# Minibinder design against an IrrE N-terminal-like domain

The target is an IrrE N-terminal-like domain-containing protein from Rhodobacterales.

Target sequence: MQHLRGDVGVQLRSSRMRSLRDLFAKLPADGVLRHALRQFNLAPGRLGKAVSVRELAESLGLDVYQVELPKGMAGRLVSDPFSDSGYAIEVNRQHSVLSRRYTVLHEIGHFLLHADVTDPLADAMLLSRSDDEFYFNQSQEWEANNVADVLLFGDGALAAAVSLHRGDVKKLAKYFGVTENMIRVAMRKFECS

Starting binder: PLISADGYLGFLGAEEQKAFLEENKDEMTPEEIEQVEDIIEITAALEDEDEEDEELEEEFEDL

This is the structural model for those sequences.
């Protein structure tokens, strides 16, 4: 069950997911789940505006709670025997609304790739590992961000929006419901100018 | 007894992530360094100071 850095090995840049197809290749064949993810990705283009990340999470059986967490902690995916999926998302109410929106998508990434939905109790992440056994868990955090990026910007969504809004970062930030700096980062990573 | 699926870096702000990288980069592969730099970049981008925009807060109140 250990999914820490030692089990993943070296990550290469060419392994970055860029599309929902790349993401779906890592997921079970679940038409309801895939439909929900695709509808989220398509929605800004069809509606002209950002859509709820909470509604996406809830459609996956994840409850979302806005709670007080330590200042550096943006959020977490926790077990919840009362949710349909067995998990819930907590986001830090001390963080900005746009940070909380991205954090929900990040935790969805953990749910999709790193949680064992058949046995939530078996998915213990060892935050409290002793200093002697501490791990860099950068690969899982990187993958969770990659999922969030694909859901928002993948399958040509960013490129289409950049063309529509003529590269106006402020309009793009509102269109996706993310920060302006996130748009600048995304334009570089998805090679849109 | 379940612990979050988030990794250690997921509980840190950008400044703490940078400190982690500096303290550990001599023991990291180039690919690990690149991943942590990507994480830092995203975390820093989310620490935007527009959280006091009342209109934006109302628009995304429900996330």

All structures and outcomes here are computed predictions, and real binding may differ.

## The two ends of the binder

The first mutant has threonine in place of Asp50, aspartate in place of Glu52 and phenylalanine in place of Leu63, and predicted affinity increases. Thr50 hydrogen-bonds to target Glu180, and Asp52 forms a salt bridge with target Lys170, where their predecessors did little. At the C-terminus, Phe63 keeps the leucine's contacts with target Gln66 and Arg101 and adds Val64, Val91 and Val104, a greasy pocket suited to a ring. Credit cannot be divided, and all three substitutions are carried forward.

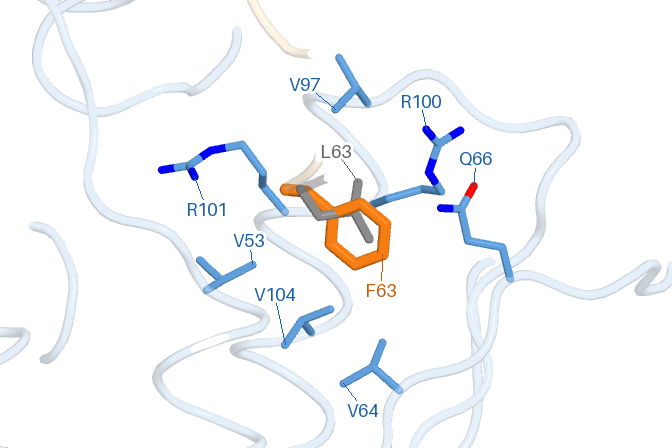
Phenylalanine (orange) in place of binder Leu63 (gray), with target residues in blue, including Val53, Val64, Arg101 and Val104. Here and below, any dashes link polar atoms that lie close in one sampled model; the text follows the consensus of the predictions, so the two can differ.

With glycine in place of Asp6, methionine in place of Leu12 and aspartate in place of Glu27, predicted binding is about unchanged. Gly6 gives up the aspartate's hydrogen bond to the backbone of target Leu77, but also removes a negative charge near target Glu107 and Glu141, so the effects may cancel. Met12 pairs its backbone with target Gly72, while position 27 contributes little either way. None is kept.

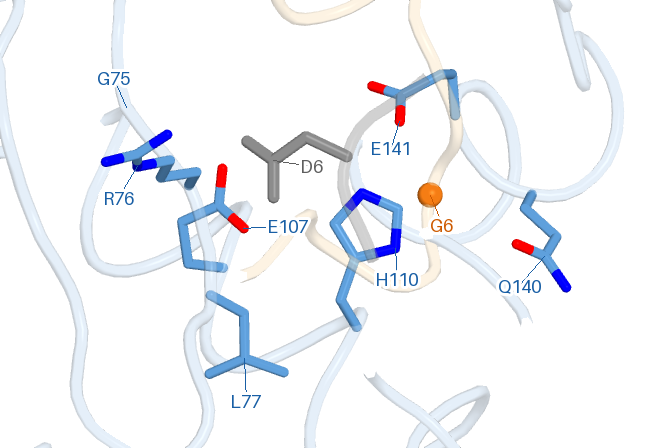
Glycine in place of binder Asp6, near target Arg76, Leu77, Glu107 and Glu141.

## Helix 2 and the loops around it

A mutant with tyrosine in place of Met28, methionine in place of Gln35 and tyrosine in place of Phe60 scores below the best design so far. Position 28 stays peripheral, and Met35 extends its packing to target Leu12 and Gln138. Tyr60 loses target Val97 but hydrogen-bonds to the backbones of Ala50 and Lys174. These mostly added contacts do not explain the decline.

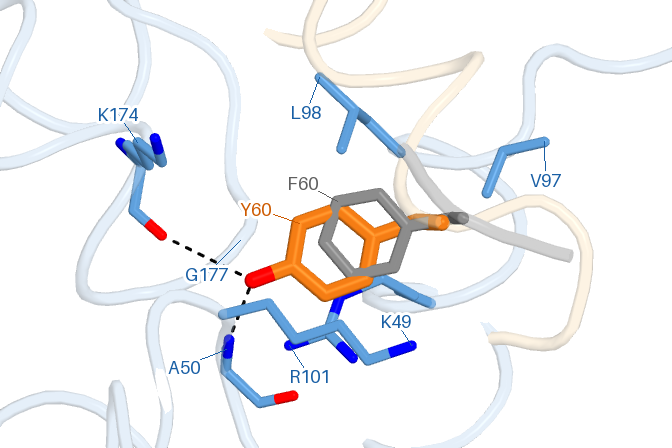
Tyrosine in place of binder Phe60, among target Ala50, Leu98, Arg101 and Lys174.

Lysine in place of Ala5, lysine in place of Glu31 and isoleucine in place of Thr50 together weaken predicted binding. The binder shifts, and Lys5 lacks the alanine's contact with target His110. Lys31 only grazes the target, as the glutamate did. Ile50 rests against target Leu98 and Thr179, but has no hydroxyl to bond with Glu180, which may be part of the cost.

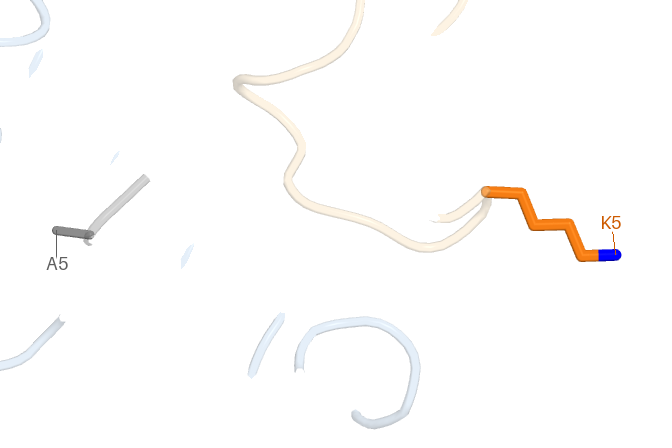
Lysine in place of binder Ala5, with the old binder overlaid on the new pose and no target residue near enough to draw.

Given threonine in place of Ala5, valine in place of Asp53 and valine in place of Phe63, predicted affinity decreases. The pose moves, and neither Thr5 nor Val63 holds a steady contact. Val53 still touches target Leu98 but loses Thr179 and the hydrogen bond to the Glu180 backbone. Valine is plausibly too short for the pocket that held Phe63, though its effect is not isolated.

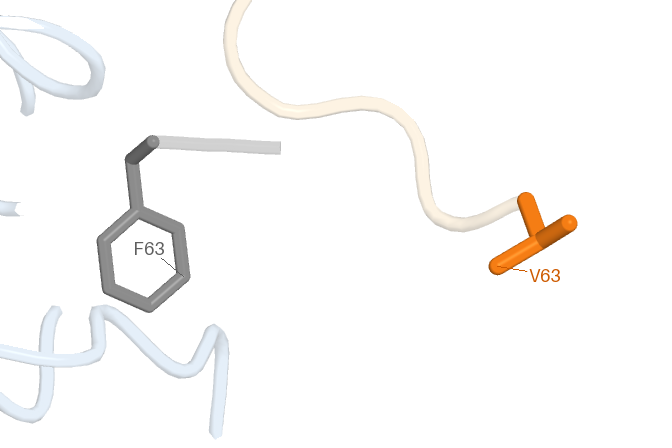
Valine in place of binder Phe63, with the old binder overlaid on the new pose and no target residue near enough to draw.

The next mutant carries phenylalanine in place of Leu12, phenylalanine in place of Gln35 and serine in place of Asp53, and predicted binding is far weaker. In a shifted pose, Phe12 pairs its backbone with target Gly72 and Phe35 spreads onto target Gln11, Leu12 and Gln138. Ser53, however, keeps none of the aspartate's contacts, and nearby binder residues 48 to 50 lose hydrogen bonds. The start of helix 3 seems to come loose.

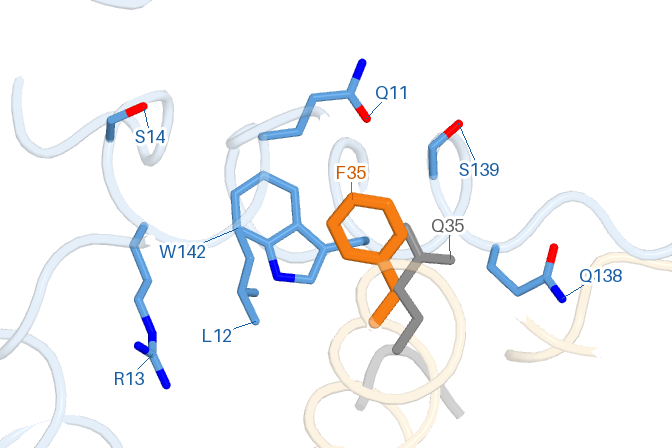
Phenylalanine in place of binder Gln35, near target Gln11, Leu12, Ser139 and Trp142.

Combining valine in place of Ile39, threonine in place of Glu41 and serine in place of Asp53 scores far below the best design so far. No reliable pose emerges, so only the old contacts are known. Ile39 lay against target Glu141 and Trp142, and Glu41 formed a salt bridge with target Arg188, which threonine cannot make. Ser53 is shared with the previous mutant, making it a suspect without proving it responsible.

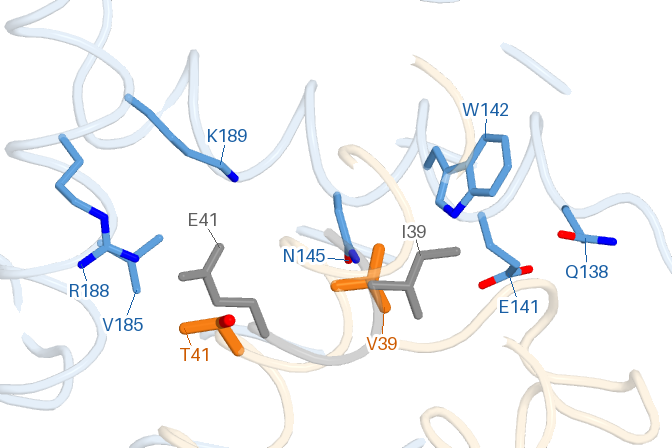
Valine in place of binder Ile39 and threonine in place of Glu41, near target Glu141, Trp142, Val185 and Arg188.

With serine in place of Asp6, isoleucine in place of Val36 and proline in place of Asp62, predicted affinity decreases sharply. The pose shifts, and Ser6 loses the aspartate's hold on target Arg76 and Leu77. Ile36 meets target Gln138 as the valine did. Pro62 forfeits a salt bridge with target Arg54, and its rigid ring might also constrain the tail beside Phe63.

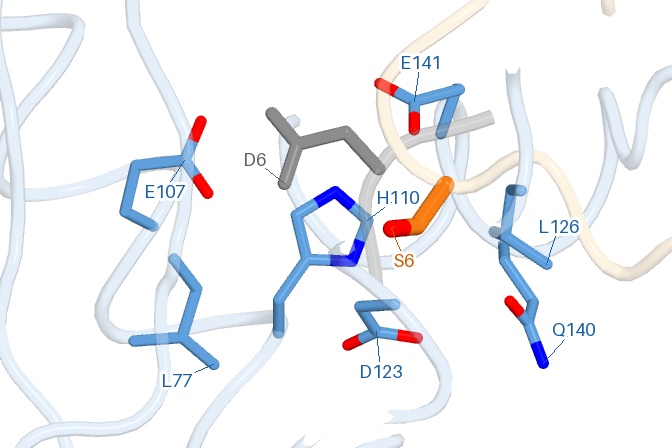
Serine in place of binder Asp6, with target Leu77, His110, Asp123 and Leu126.

## Helix 3 and the N-terminal loop

Alanine in place of Glu57, on its own, increases predicted affinity. The glutamate hydrogen-bonded to target Ser96 and lay against Val97 and Leu98, which the alanine only brushes, so local contacts do not explain the gain. Alanine may stabilize helix 3, or relieve crowding of negative charge in this acidic stretch. Far away, binder Ile3 gains target Leu126 and Leu127, and Ser4 bonds to target Arg129. This mutant becomes the best design so far.

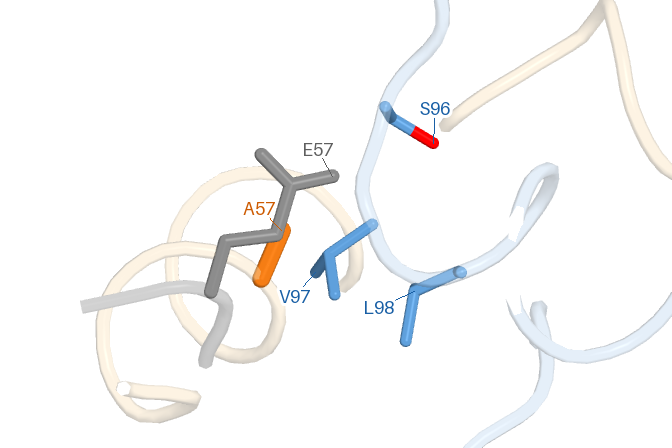
Alanine in place of binder Glu57, beside target Ser96, Val97 and Leu98.

Predicted binding is weaker with leucine in place of Ala5, leucine in place of Asp6 and aspartate in place of Ile42. The pose shifts, and the N-terminal loop loses its hydrogen bonds to the target strand at Leu77 and Ser79. Ile42 had packed against target Tyr102 and Met182. Asp42 trades that for a hydrogen bond to target Asn145 and a salt bridge with Lys189, while sitting close to the like-charged Asp149. Either region could account for the loss.

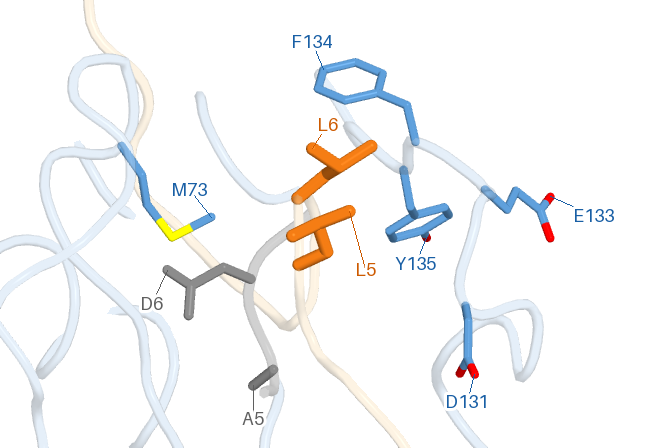
Leucines in place of binder Ala5 and Asp6, with the old binder overlaid on the new pose, near target Met73, Phe134 and Tyr135.

Asparagine in place of Asp53 scores below the best design so far. It keeps the contacts with target Leu98 and Thr179 and the bond to the Glu180 backbone, and it removes a like-charge pairing with Glu180, although packing against that residue goes too. Some distant N-terminal contacts also lapse. The cause is unclear, but even this close neutral analogue does not match aspartate.

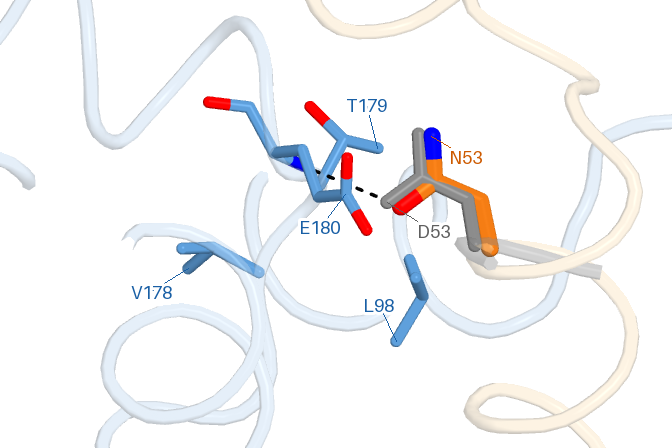
Asparagine in place of binder Asp53, beside target Leu98, Thr179 and Glu180.

When the only substitution is aspartate in place of Leu56, predicted affinity decreases. The leucine lay against target Leu98, Ala173 and Lys174, and the aspartate retains only Lys174. A short, charged side chain probably leaves this hydrophobic patch uncovered, despite the lysine nearby.

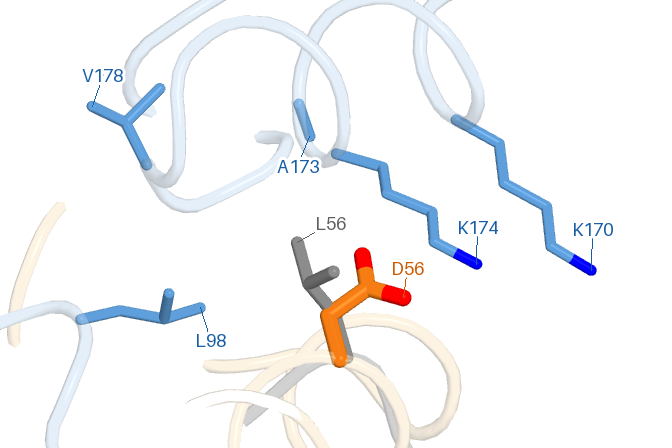
Aspartate in place of binder Leu56, near target Leu98, Ala173 and Lys174.

Phenylalanine in place of Asp6, methionine in place of Phe11 and leucine in place of Ala57 give weaker predicted binding. Phe6 swaps the aspartate's hydrogen bonds for packing around target His110 and His114, and binder Ile3 loses its backbone pairing with target Ser79. Met11 keeps target Met73 but loses Arg76 and Phe134. Leu57 adds packing on target Ser96, Val97 and Leu98, without rescuing the combination.

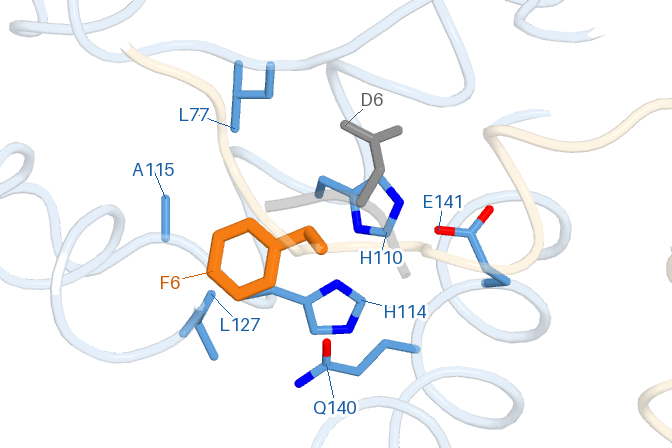
Phenylalanine in place of binder Asp6, among target Leu77, His110, His114 and Gln140.

Valine in place of Ile3 scores level with the best design so far and is not adopted. Both pair their backbone with target Ser79 and touch Leu126 and Leu127, so isoleucine's extra carbon appears dispensable.

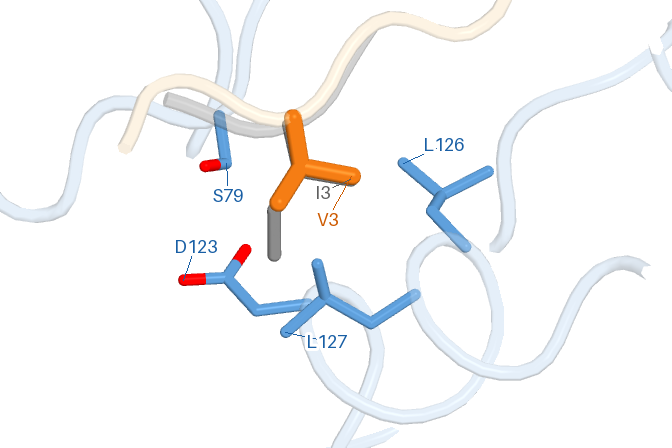
Valine in place of binder Ile3, beside target Ser79, Leu126 and Leu127.

## The end of helix 2 and the terminal loops

With alanine in place of Leu46, predicted binding is far weaker, and the binder cannot be placed with confidence. The leucine sat among target Ser99, Tyr102 and Met182. A methyl group presumably leaves that pocket empty, and an effect this large from one substitution points to Leu46 as a central anchor.

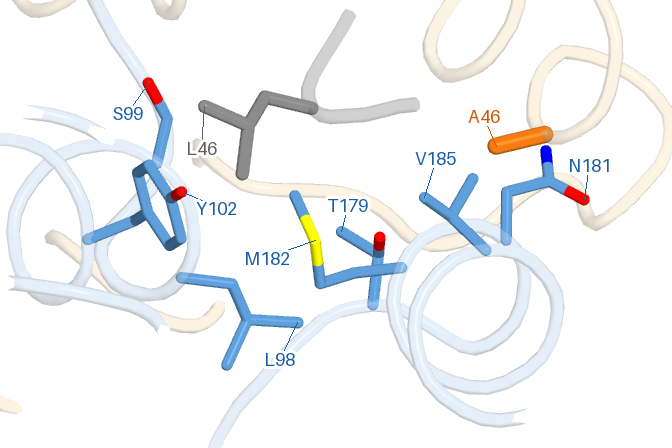
Alanine in place of binder Leu46, overlaid on the earlier design's pose, among target Ser99, Tyr102 and Met182.

Isoleucine in place of Phe11 decreases predicted affinity. Like methionine earlier, it touches target Met73 but misses Arg76 and Phe134. The pose shifts, and binder Ile3 loses its contacts. A flat aromatic ring seems better able to span this site than an aliphatic chain.

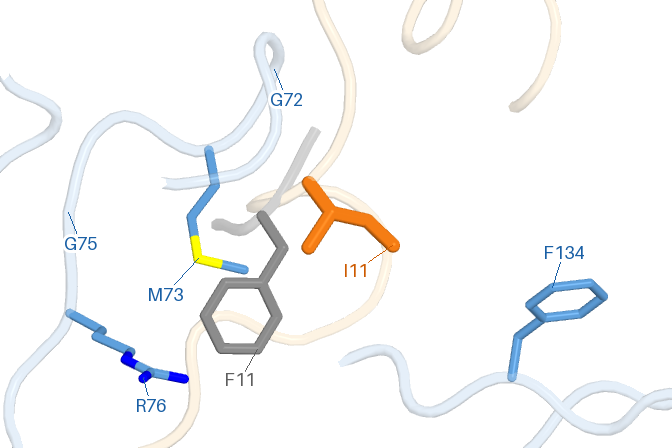
Isoleucine in place of binder Phe11, near target Met73, Arg76 and Phe134.

A mutant with alanine in place of Asp6, glutamine in place of Asn24 and glycine in place of Ala57 scores below the best design so far. The pose moves, Ala6 loses the bonds to target Leu77 and Arg129, and Gln24 lacks the asparagine's contact with target Phe136. Gly57 touches as little as the alanine did, but may destabilize helix 3.

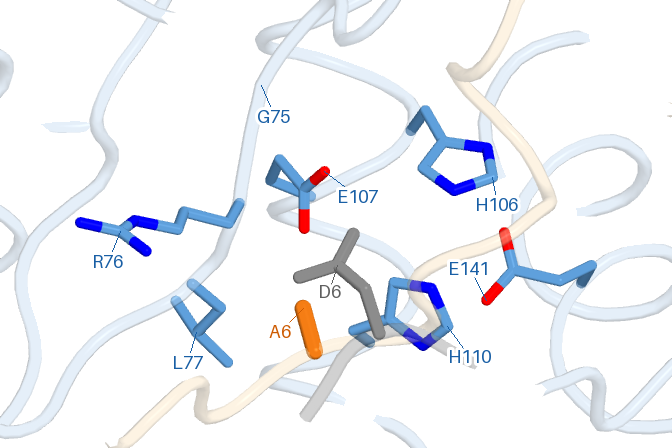
Alanine in place of binder Asp6, near target Arg76, Leu77, Glu107 and His110.

Tyrosine in place of Phe63 leaves predicted affinity essentially unchanged. It preserves the backbone pairing with target Val53 and Arg54 and nearly all the packing, including Val64, Val91 and Val104. The pocket appears to accept either ring, and phenylalanine stays.

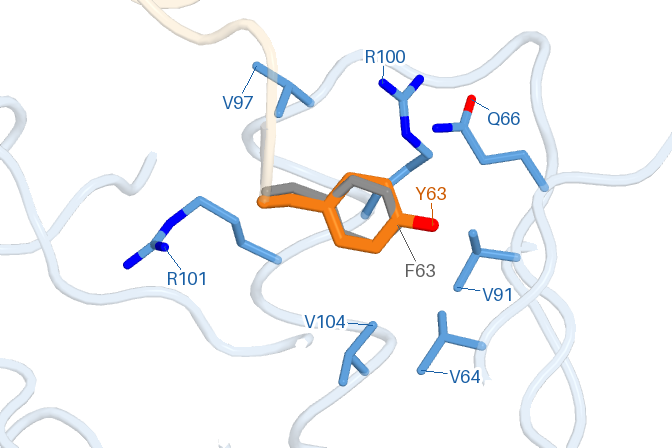
Tyrosine in place of binder Phe63, among target Val64, Gln66, Val91 and Val104.

## The whole complex

The best design overall has threonine in place of Asp50, aspartate in place of Glu52, alanine in place of Glu57 and phenylalanine in place of Leu63. Its predicted binding is stronger than the starting binder's, and its interface is modelled with confidence.

Final binder: PLISADGYLGFLGAEEQKAFLEENKDEMTPEEIEQVEDIIEITAALEDETEDDEELAEEFEDF

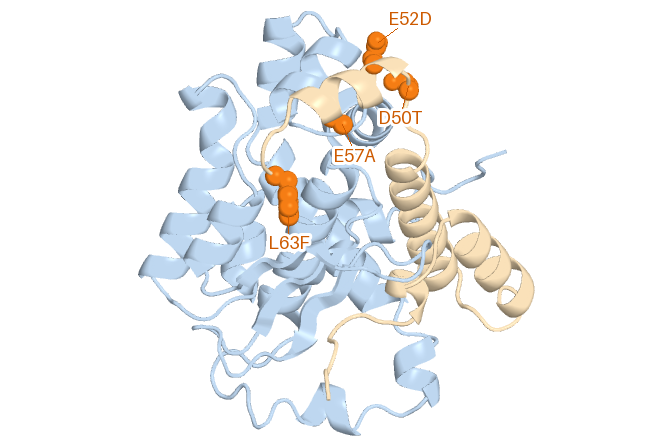
The final complex, with the target in pale blue, the binder in pale orange and side chains that differ from the start as orange spheres.

## What this target wants

The predictions favor hydrophobic anchors spread along the binder. The clearest is Leu46, against target Tyr102 and Met182, followed by Leu56 on target Leu98 and Ala173, and Phe11 across target Met73, Arg76 and Phe134. Position 63 does well with phenylalanine or tyrosine in the valine-lined pocket, and position 3 with isoleucine or valine. Ile39, Ile42 and Phe60 also pack against the target, but were changed only in combinations.

Among polar residues, the predictions favor aspartate at 53, bonded to the backbone of target Glu180. Thr50 and the salt bridges from binder Glu41, Asp52 and Asp62 to target Arg188, Lys170 and Arg54 look worth keeping, on less direct evidence. At 57, alanine scores above glutamate despite touching less.

The substitutions to avoid are those that shrink Leu46, put a charge at 56, remove the ring at 11 or neutralize Asp53. The N-terminal loop along target Leu77 to Ser79 also calls for caution: every mutant altering Ala5 or Asp6 has weaker predicted binding except the one with Gly6, though none changes either alone.